A nanobody against a putative PilT domain protein

The starting design is a nanobody that sets all three CDRs and part of its framework against a mostly helical face of a putative PilT domain protein from Candidatus Nitrososphaera gargensis. All structures and binding effects here come from computation, not measurement.

Target: MTGNKIVIDASVIAKWYNNEALTDKALLVLQSFINGRIHLCAPEHLLYEVGNSIWKNKALSTADCMQAMNDLMEMDIEFTRLDPAMASKAMKLARDLSISYYDALYIQLSIDRHMTLLSADVKLISKARGNSNAMHLKDCQEQ

Starting design: QVQLQESGGGLVQPGGSLRLSCAASGTSGRPLVMGWYRQAPGKERELVASINILGVKSYAESVEGRFTISRDNVKNTLYLQMNSLKPEDTAMYYCRDLLRKSWGQGTQVTVSS

Backbone model:
Amino acid sequence: MTGNKIVIDASVIAKWYNNEALTDKALLVLQSFINGRIHLCAPEHLLYEVGNSIWKNKALSTADCMQAMNDLMEMDIEFTRLDPAMASKAMKLARDLSISYYDALYIQLSIDRHMTLLSADVKLISKARGNSNAMHLKDCQEQ
Amino acid sequence: QVQLQESGGGLVQPGGSLRLSCAASGTSGRPLVMGWYRQAPGKERELVASINILGVKSYAESVEGRFTISRDNVKNTLYLQMNSLKPEDTAMYYCRDLLRKSWGQGTQVTVSS
């Protein structure tokens, strides 16, 4: 994923702060982002999902968790505020695909902006394929 | 803000080893993700290795197996152990706090006979 904007979800970003499967691949995505090779977009609710994931991480001190949220807010991730048109379309998508409204917002954003959705959530990727381009984190290559 | 100071560079023969250090200071919070970059003359800076606060590491293919990144979270110090050095490893090496986009001033590594 080089030179393009992509939609990213919390399953990828949370790995930046964790020791779990595919964290090494998530760190490569981070490198590409901070080097300007890719640009990251997300629905604004990403912040709440990552915040809750960081809060649950017992390996991090309270100070580390506070710093992680500050750092995330200072990054150049393009957050999309929910507007009426997107809200309506995402609701239809959520009902059509039998997924949560939160998950539908990621897919809907990727559709509306013609962007690839990058996620480590196999179920979300599966549901997105047929509506938009979607890539699992395991399939990312350093560029 | 955070201040990053690299050290440990120098002149070494091919096949030799060097250990780079990067001291992080001037901040109350620990850098959560750190990395080493290098820039050879006339080239763009490239990633060499990164490590997160929990010790998960990632390496560029060109250095995997030869370089080892590590960190001391108590001293807020980042290390790069470079073994089996080659002339193409000649570059200015930079430490970076990846999430806050901070750079150090760099330390020169020259691999030459």

Numbering is sequential along each chain, not by an antibody scheme. In CDR1, Arg30 forms a salt bridge with target Asp64, and Leu32 lies against target Tyr17, Asp64, Gln67 and Ala68. In CDR2, Asn52 hydrogen bonds to the target backbone at Trp16 and Asn18. In CDR3, Leu98 and Leu99 cover target Leu30, Ile34 and Met75, while Lys101 pairs with target Asp76. Framework Tyr37 bonds to target Gln31 and Asn35. Replacements are always in the binder, and each mutant is made from and compared with the reference, the best design so far.

Following Gly29 to Arg and Leu32 to Ala, the target is predicted to be bound less well than by the starting design. The mutant cannot be placed reliably. Alanine lacks the reach that takes Leu32 to target Tyr17 and Ala68, a plausible cost, though Arg29 may contribute.

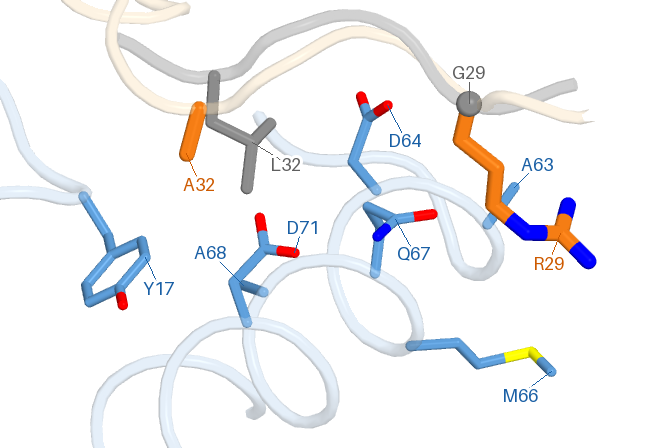
Leu32 to Ala and Gly29 to Arg near target Tyr17, Asp64 and Gln67, with old side chains gray, new ones orange and target residues blue. Dashes in these pictures mark polar contacts in a single prediction; a bond that most other predictions lack is treated as absent in the text.

With Leu98 to Val and Lys101 to Arg, predicted binding improves greatly. Val98 keeps the contacts with target Leu30 and Ile34. Arg101 retains the salt bridge to target Asp76 and adds contact with Ile34 and a bond to the Met75 backbone, as its broad guanidinium group allows. Both replacements enter the reference.

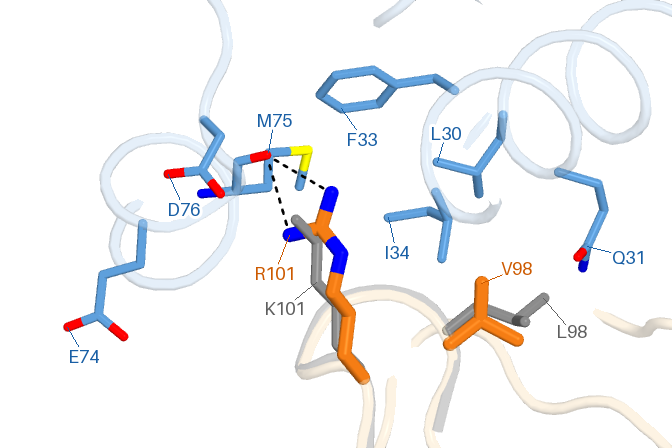
Lys101 to Arg and Leu98 to Val near target Leu30, Ile34, Met75 and Asp76.

With Leu54 to Tyr, Val56 to Ile, Arg96 to Gln and Leu99 to Thr, this binder is expected to grip the target far worse. Tyr54 gains a bond to target Asn57 and Ile56 keeps its neighbours, but Gln96 loses the bond to target Asn35. Thr99 bonds to target Asp71 while leaving Tyr17 and Leu30, perhaps a poor trade for hydrophobic burial.

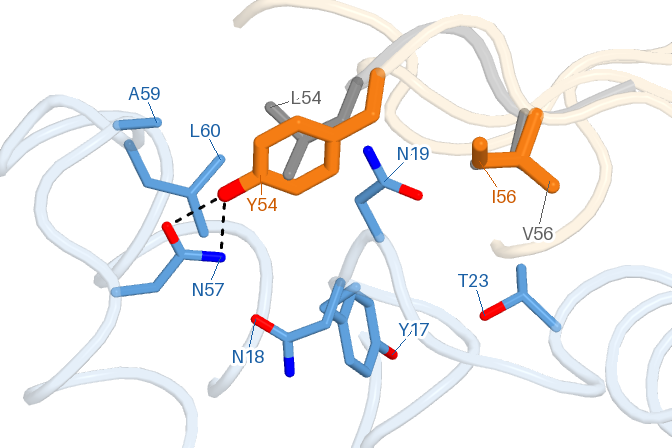
Leu54 to Tyr and Val56 to Ile near target Asn18, Asn19, Thr23 and Asn57.

Following Arg30 to Asn and Leu54 to Ala, the model has the target bound less well than by the reference. Asn30 exchanges the salt bridge with target Asp64 for hydrogen bonding. Ala54 no longer reaches target Ala59 and Leu60, which may leave that nonpolar patch poorly covered.

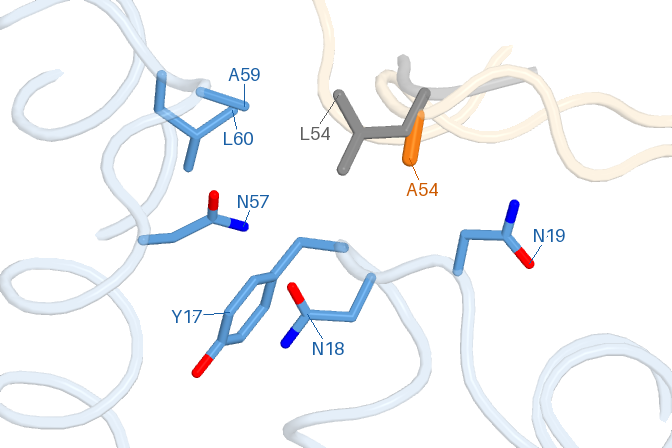
Leu54 to Ala near target Asn18, Ala59 and Leu60.

With Leu54 to Ile, Leu99 to Phe, Arg100 to Ser and Arg101 to Ser, computed binding weakens. The binder shifts on the target, and Ile54 retains only target Asn18. Phe99 finds target Trp16 but leaves Tyr17. The short serines give up the arginines' contacts, including those with target Asp71 and Asp76, so the loss has several possible sources.

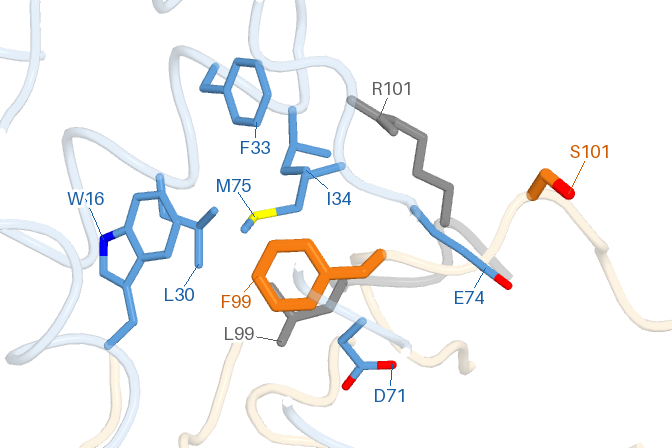
Leu99 to Phe and Arg101 to Ser near target Trp16, Leu30, Ile34 and Met75.

With Gly29 to Tyr and Val56 to Gly, the modelled binder grips the target far better. Tyr29 lays its side chain against target Gln67, replacing a backbone bond. Gly56 only grazes target Asn19 and Thr23, where valine rested, yet binder Asn52 now lies against target Trp16 and Ser58 engages target Asp24. Removing the side chain may let CDR2 settle closer. This becomes the reference.

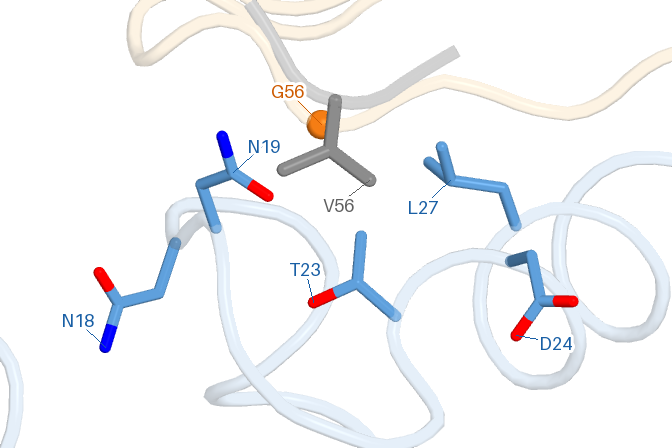
Val56 to Gly near target Asn19, Thr23 and Asp24.

Following Leu32 to Tyr, Ser50 to Tyr, Leu54 to Trp and Gly55 to Gln, the target is expected to be bound far less well. Tyr50 and Trp54 spread over more target surface, while Gln55 adds little. Tyr32 loses target Asp64 and Gln67, and the binder's side-chain bonds from Tyr37 and Arg96 to target Gln31 and Asn35 disappear. The added bulk may disturb the seating.

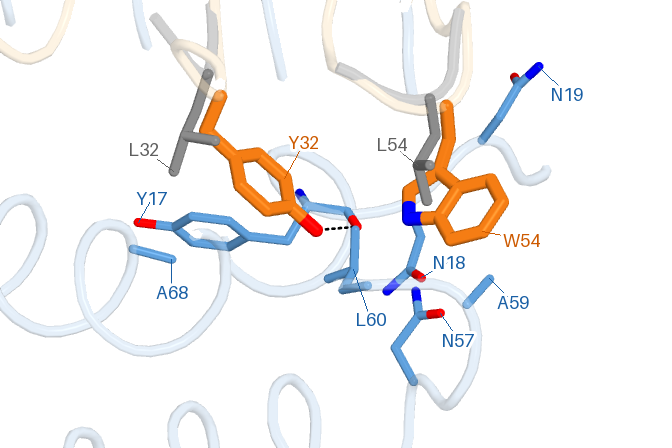
Leu54 to Trp and Leu32 to Tyr near target Tyr17, Asn18, Leu60 and Ala68.

With Arg30 to Asn, Lys57 to Thr, Ser58 to Leu and Leu99 to Met, predicted binding improves. Asn30 gives up the salt bridge and Thr57 stays peripheral. Leu58 loses serine's backbone bond to target Asp24 but offers more hydrocarbon to target Leu27 and Leu28. Flexible Met99 adds target Trp16 and Tyr17 to its contacts with Leu30, Asp71 and Met75. Better hydrophobic filling is a likely explanation, and all four replacements are carried forward.

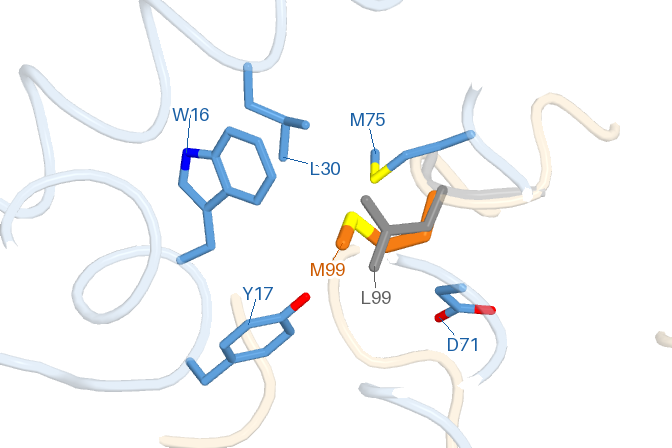
Leu99 to Met among target Trp16, Tyr17, Leu30, Asp71 and Met75.

With Tyr29 to Phe and Thr57 to Arg, this binder is computed to grip the target about the same. Either ring rests on target Gln67, so the hydroxyl seems dispensable, and Arg57 merely brushes the surface. The reference stands.

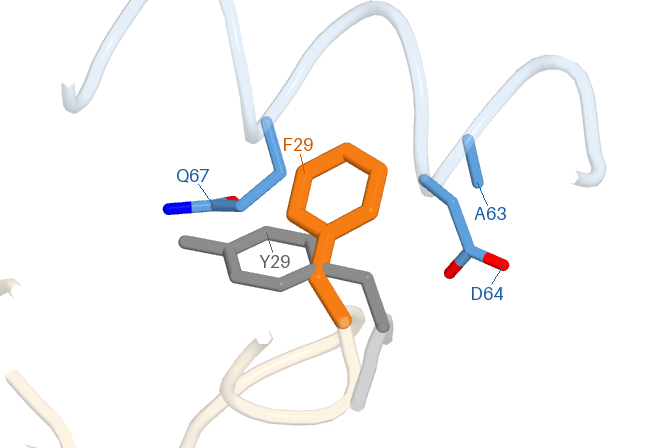
Tyr29 to Phe near target Ala63, Asp64 and Gln67.

Following Leu32 to Trp and Val33 to Tyr, the target is predicted to be bound less well. Trp32 leaves target Gln67 and reaches Trp16, Leu30, Asp71 and Met75, surface that binder Met99 already occupies in the reference. Tyr33 adds a bond to target Gln31, but binder Asn52 loses its bond to the target Lys15 backbone. Crowding may outweigh the gains.

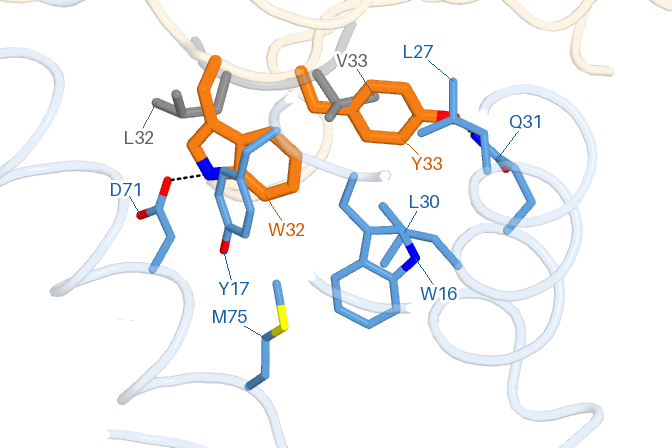
Leu32 to Trp and Val33 to Tyr near target Trp16, Leu27, Gln31 and Asp71.

With Leu32 to Met and Arg96 to Ile, modelled binding holds steady. Methionine, similar to leucine in size and character, keeps target Tyr17 and Ala68. Ile96 drops the bond to target Asn35, but binder Tyr37 picks one up, possibly compensating. Neither replacement is kept.

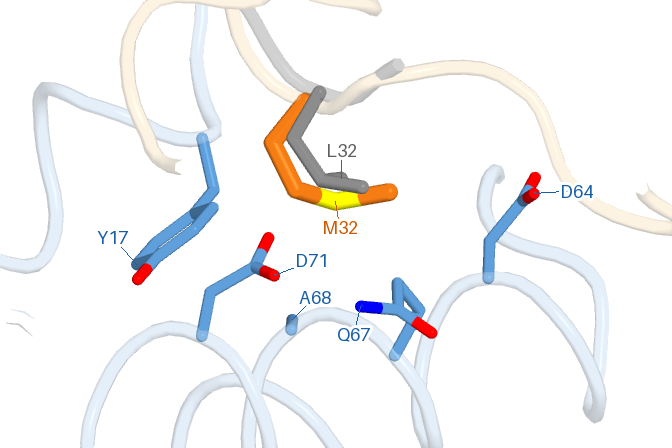
Leu32 to Met near target Tyr17, Asp64 and Ala68.

With Tyr29 to Thr, Leu32 to Lys, Thr57 to Asn and Met99 to Asn, this binder is expected to grip the target far worse. Thr29 and Asn57 of the binder keep much the same neighbours. Lys32 brings a charge beside target Tyr17 and Ala68, while Asn99 withdraws from target Trp16, Tyr17 and Leu30. Both sites probably need nonpolar side chains.

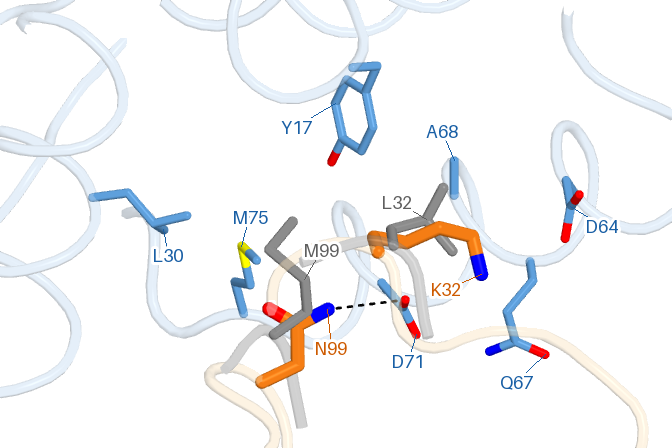
Leu32 to Lys and Met99 to Asn near target Tyr17, Leu30, Ala68 and Met75.

Following Leu32 to Asn, Asn52 to Gly, Leu58 to Asn and Val98 to Phe, the model has the target bound far less well. No dependable complex emerges to explain this. The mutant does discard both hydrophobic leucines and the amide that bonds to the target backbone at Lys15, Trp16 and Asn18.

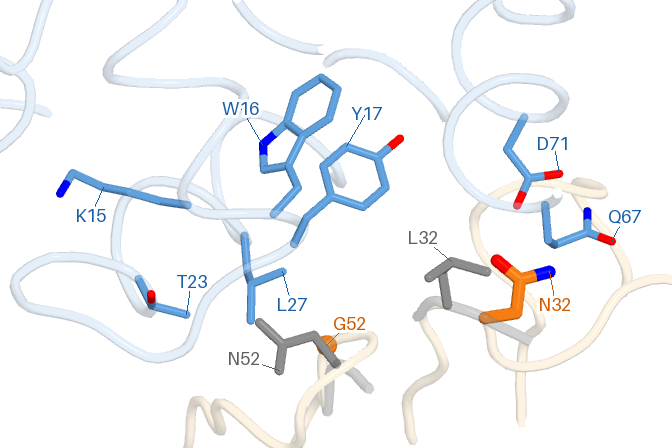
Asn52 to Gly and Leu32 to Asn near target Lys15, Trp16, Tyr17 and Gln67.

With Thr57 to Glu and Leu58 to Arg, computed binding weakens sharply. Again the placement is uncertain. Arginine may be unwelcome where leucine covers target Leu27 and Leu28, and Glu57 could be repelled by target Asp24.

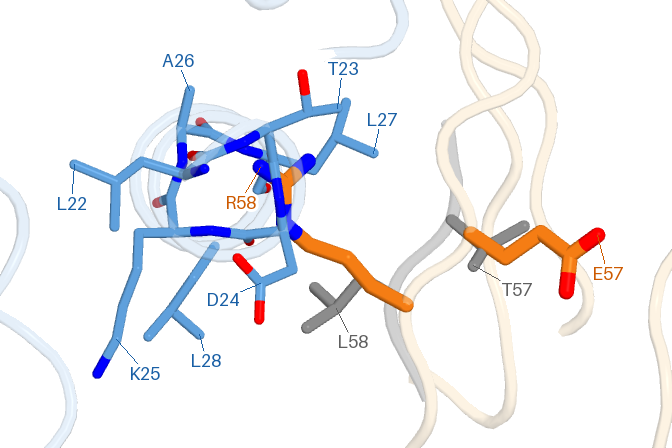
Leu58 to Arg and Thr57 to Glu, laid onto the reference pose, near target Asp24, Leu27 and Leu28.

With Tyr29 to Phe and Arg101 to Gly, the modelled binder grips the target about the same. Phe29 keeps target Gln67 and adds Ala63. Gly101 abandons arginine's hold on target Ile34, suggesting that this contact matters little here. The reference is unchanged.

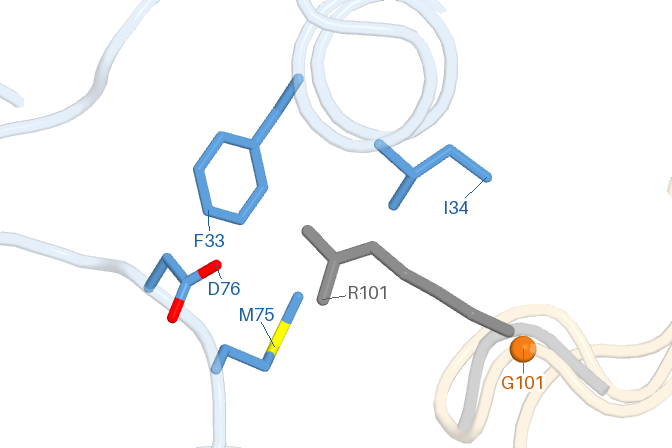
Arg101 to Gly near target Ile34, Met75 and Asp76.

Following Thr57 to Ser and Arg96 to Lys, the target is predicted to be bound as well as by the reference, which is retained. Ser57 remains marginal. Lys96 loses the bond to target Asn35, again without evident cost.

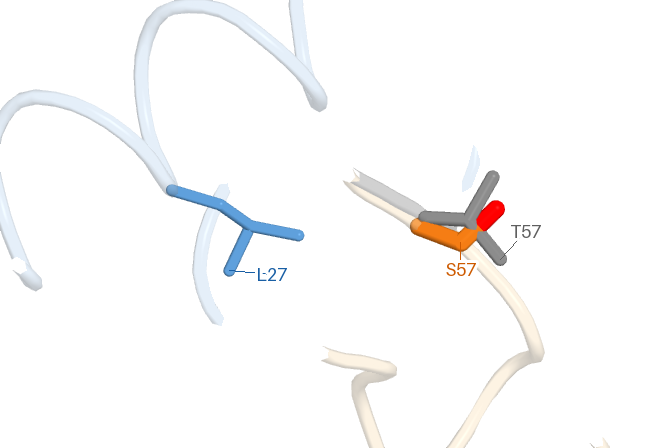
Thr57 to Ser near target Leu27.

With Val33 to Ile and Gly56 to Tyr, predicted binding weakens greatly. Ile33 trades target Leu27 and Leu30 for Trp16. Tyr56 lies across target Asn19, Thr23, Asp24 and Leu27, while binder Asn52 loses its Lys15 backbone bond and its side-on contact with Trp16. The ring may prop CDR2 away from the target.

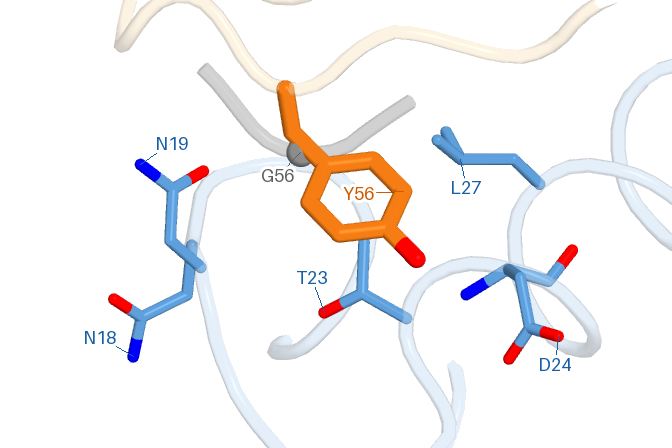
Gly56 to Tyr near target Asn19, Thr23, Asp24 and Leu27.

With Leu32 to Trp and Arg101 to Gly, this binder is computed to grip the target worse. Trp32 now turns toward target Leu60 and Asp64, again leaving Gln67, and Gly101 makes no lasting contact. Since Gly101 was tolerated earlier, the bulky tryptophan is the likelier cause.

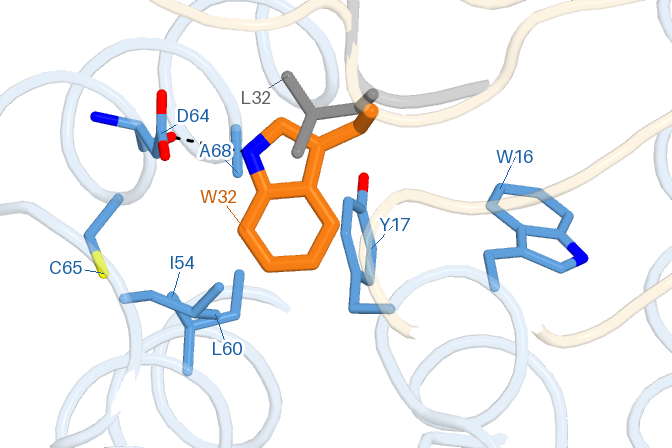
Leu32 to Trp near target Tyr17, Leu60, Asp64 and Ala68.

The best design overall carries Tyr29, Asn30, Gly56, Thr57, Leu58, Val98, Met99 and Arg101. Its interface is modelled with confidence, and it is predicted to bind far better than the start.

Final design: QVQLQESGGGLVQPGGSLRLSCAASGTSYNPLVMGWYRQAPGKERELVASINILGGTLYAESVEGRFTISRDNVKNTLYLQMNSLKPEDTAMYYCRDVMRRSWGQGTQVTVSS

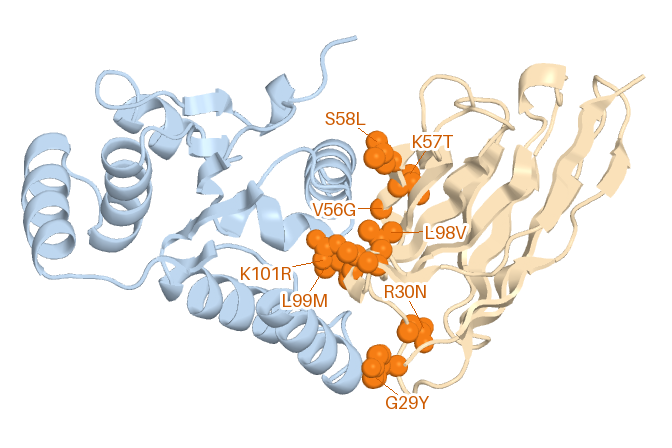
The final complex, with the target pale blue, the binder pale orange and side chains that differ from the start as orange spheres.

The predictions favor medium-sized hydrophobic side chains at the core, though every mutant combines replacements, so individual roles remain inferred. The binder does best with leucine or methionine at 32 against target Tyr17 and Ala68, methionine at 99 among target Trp16, Tyr17, Leu30 and Met75, leucine at 54 and 58, and valine at 33 and 98. Gly56 appears to leave room for Asn52 to bond to the target backbone. At the rim, an aromatic ring at 29 suits target Gln67, and Arg100 pairs with target Asp71 and Glu74, while positions 57, 96 and 101 tolerate some variety. The predictions argue against large rings at 32, 54 or 56, and against small polar or charged side chains in place of Leu32, Leu58 or Met99.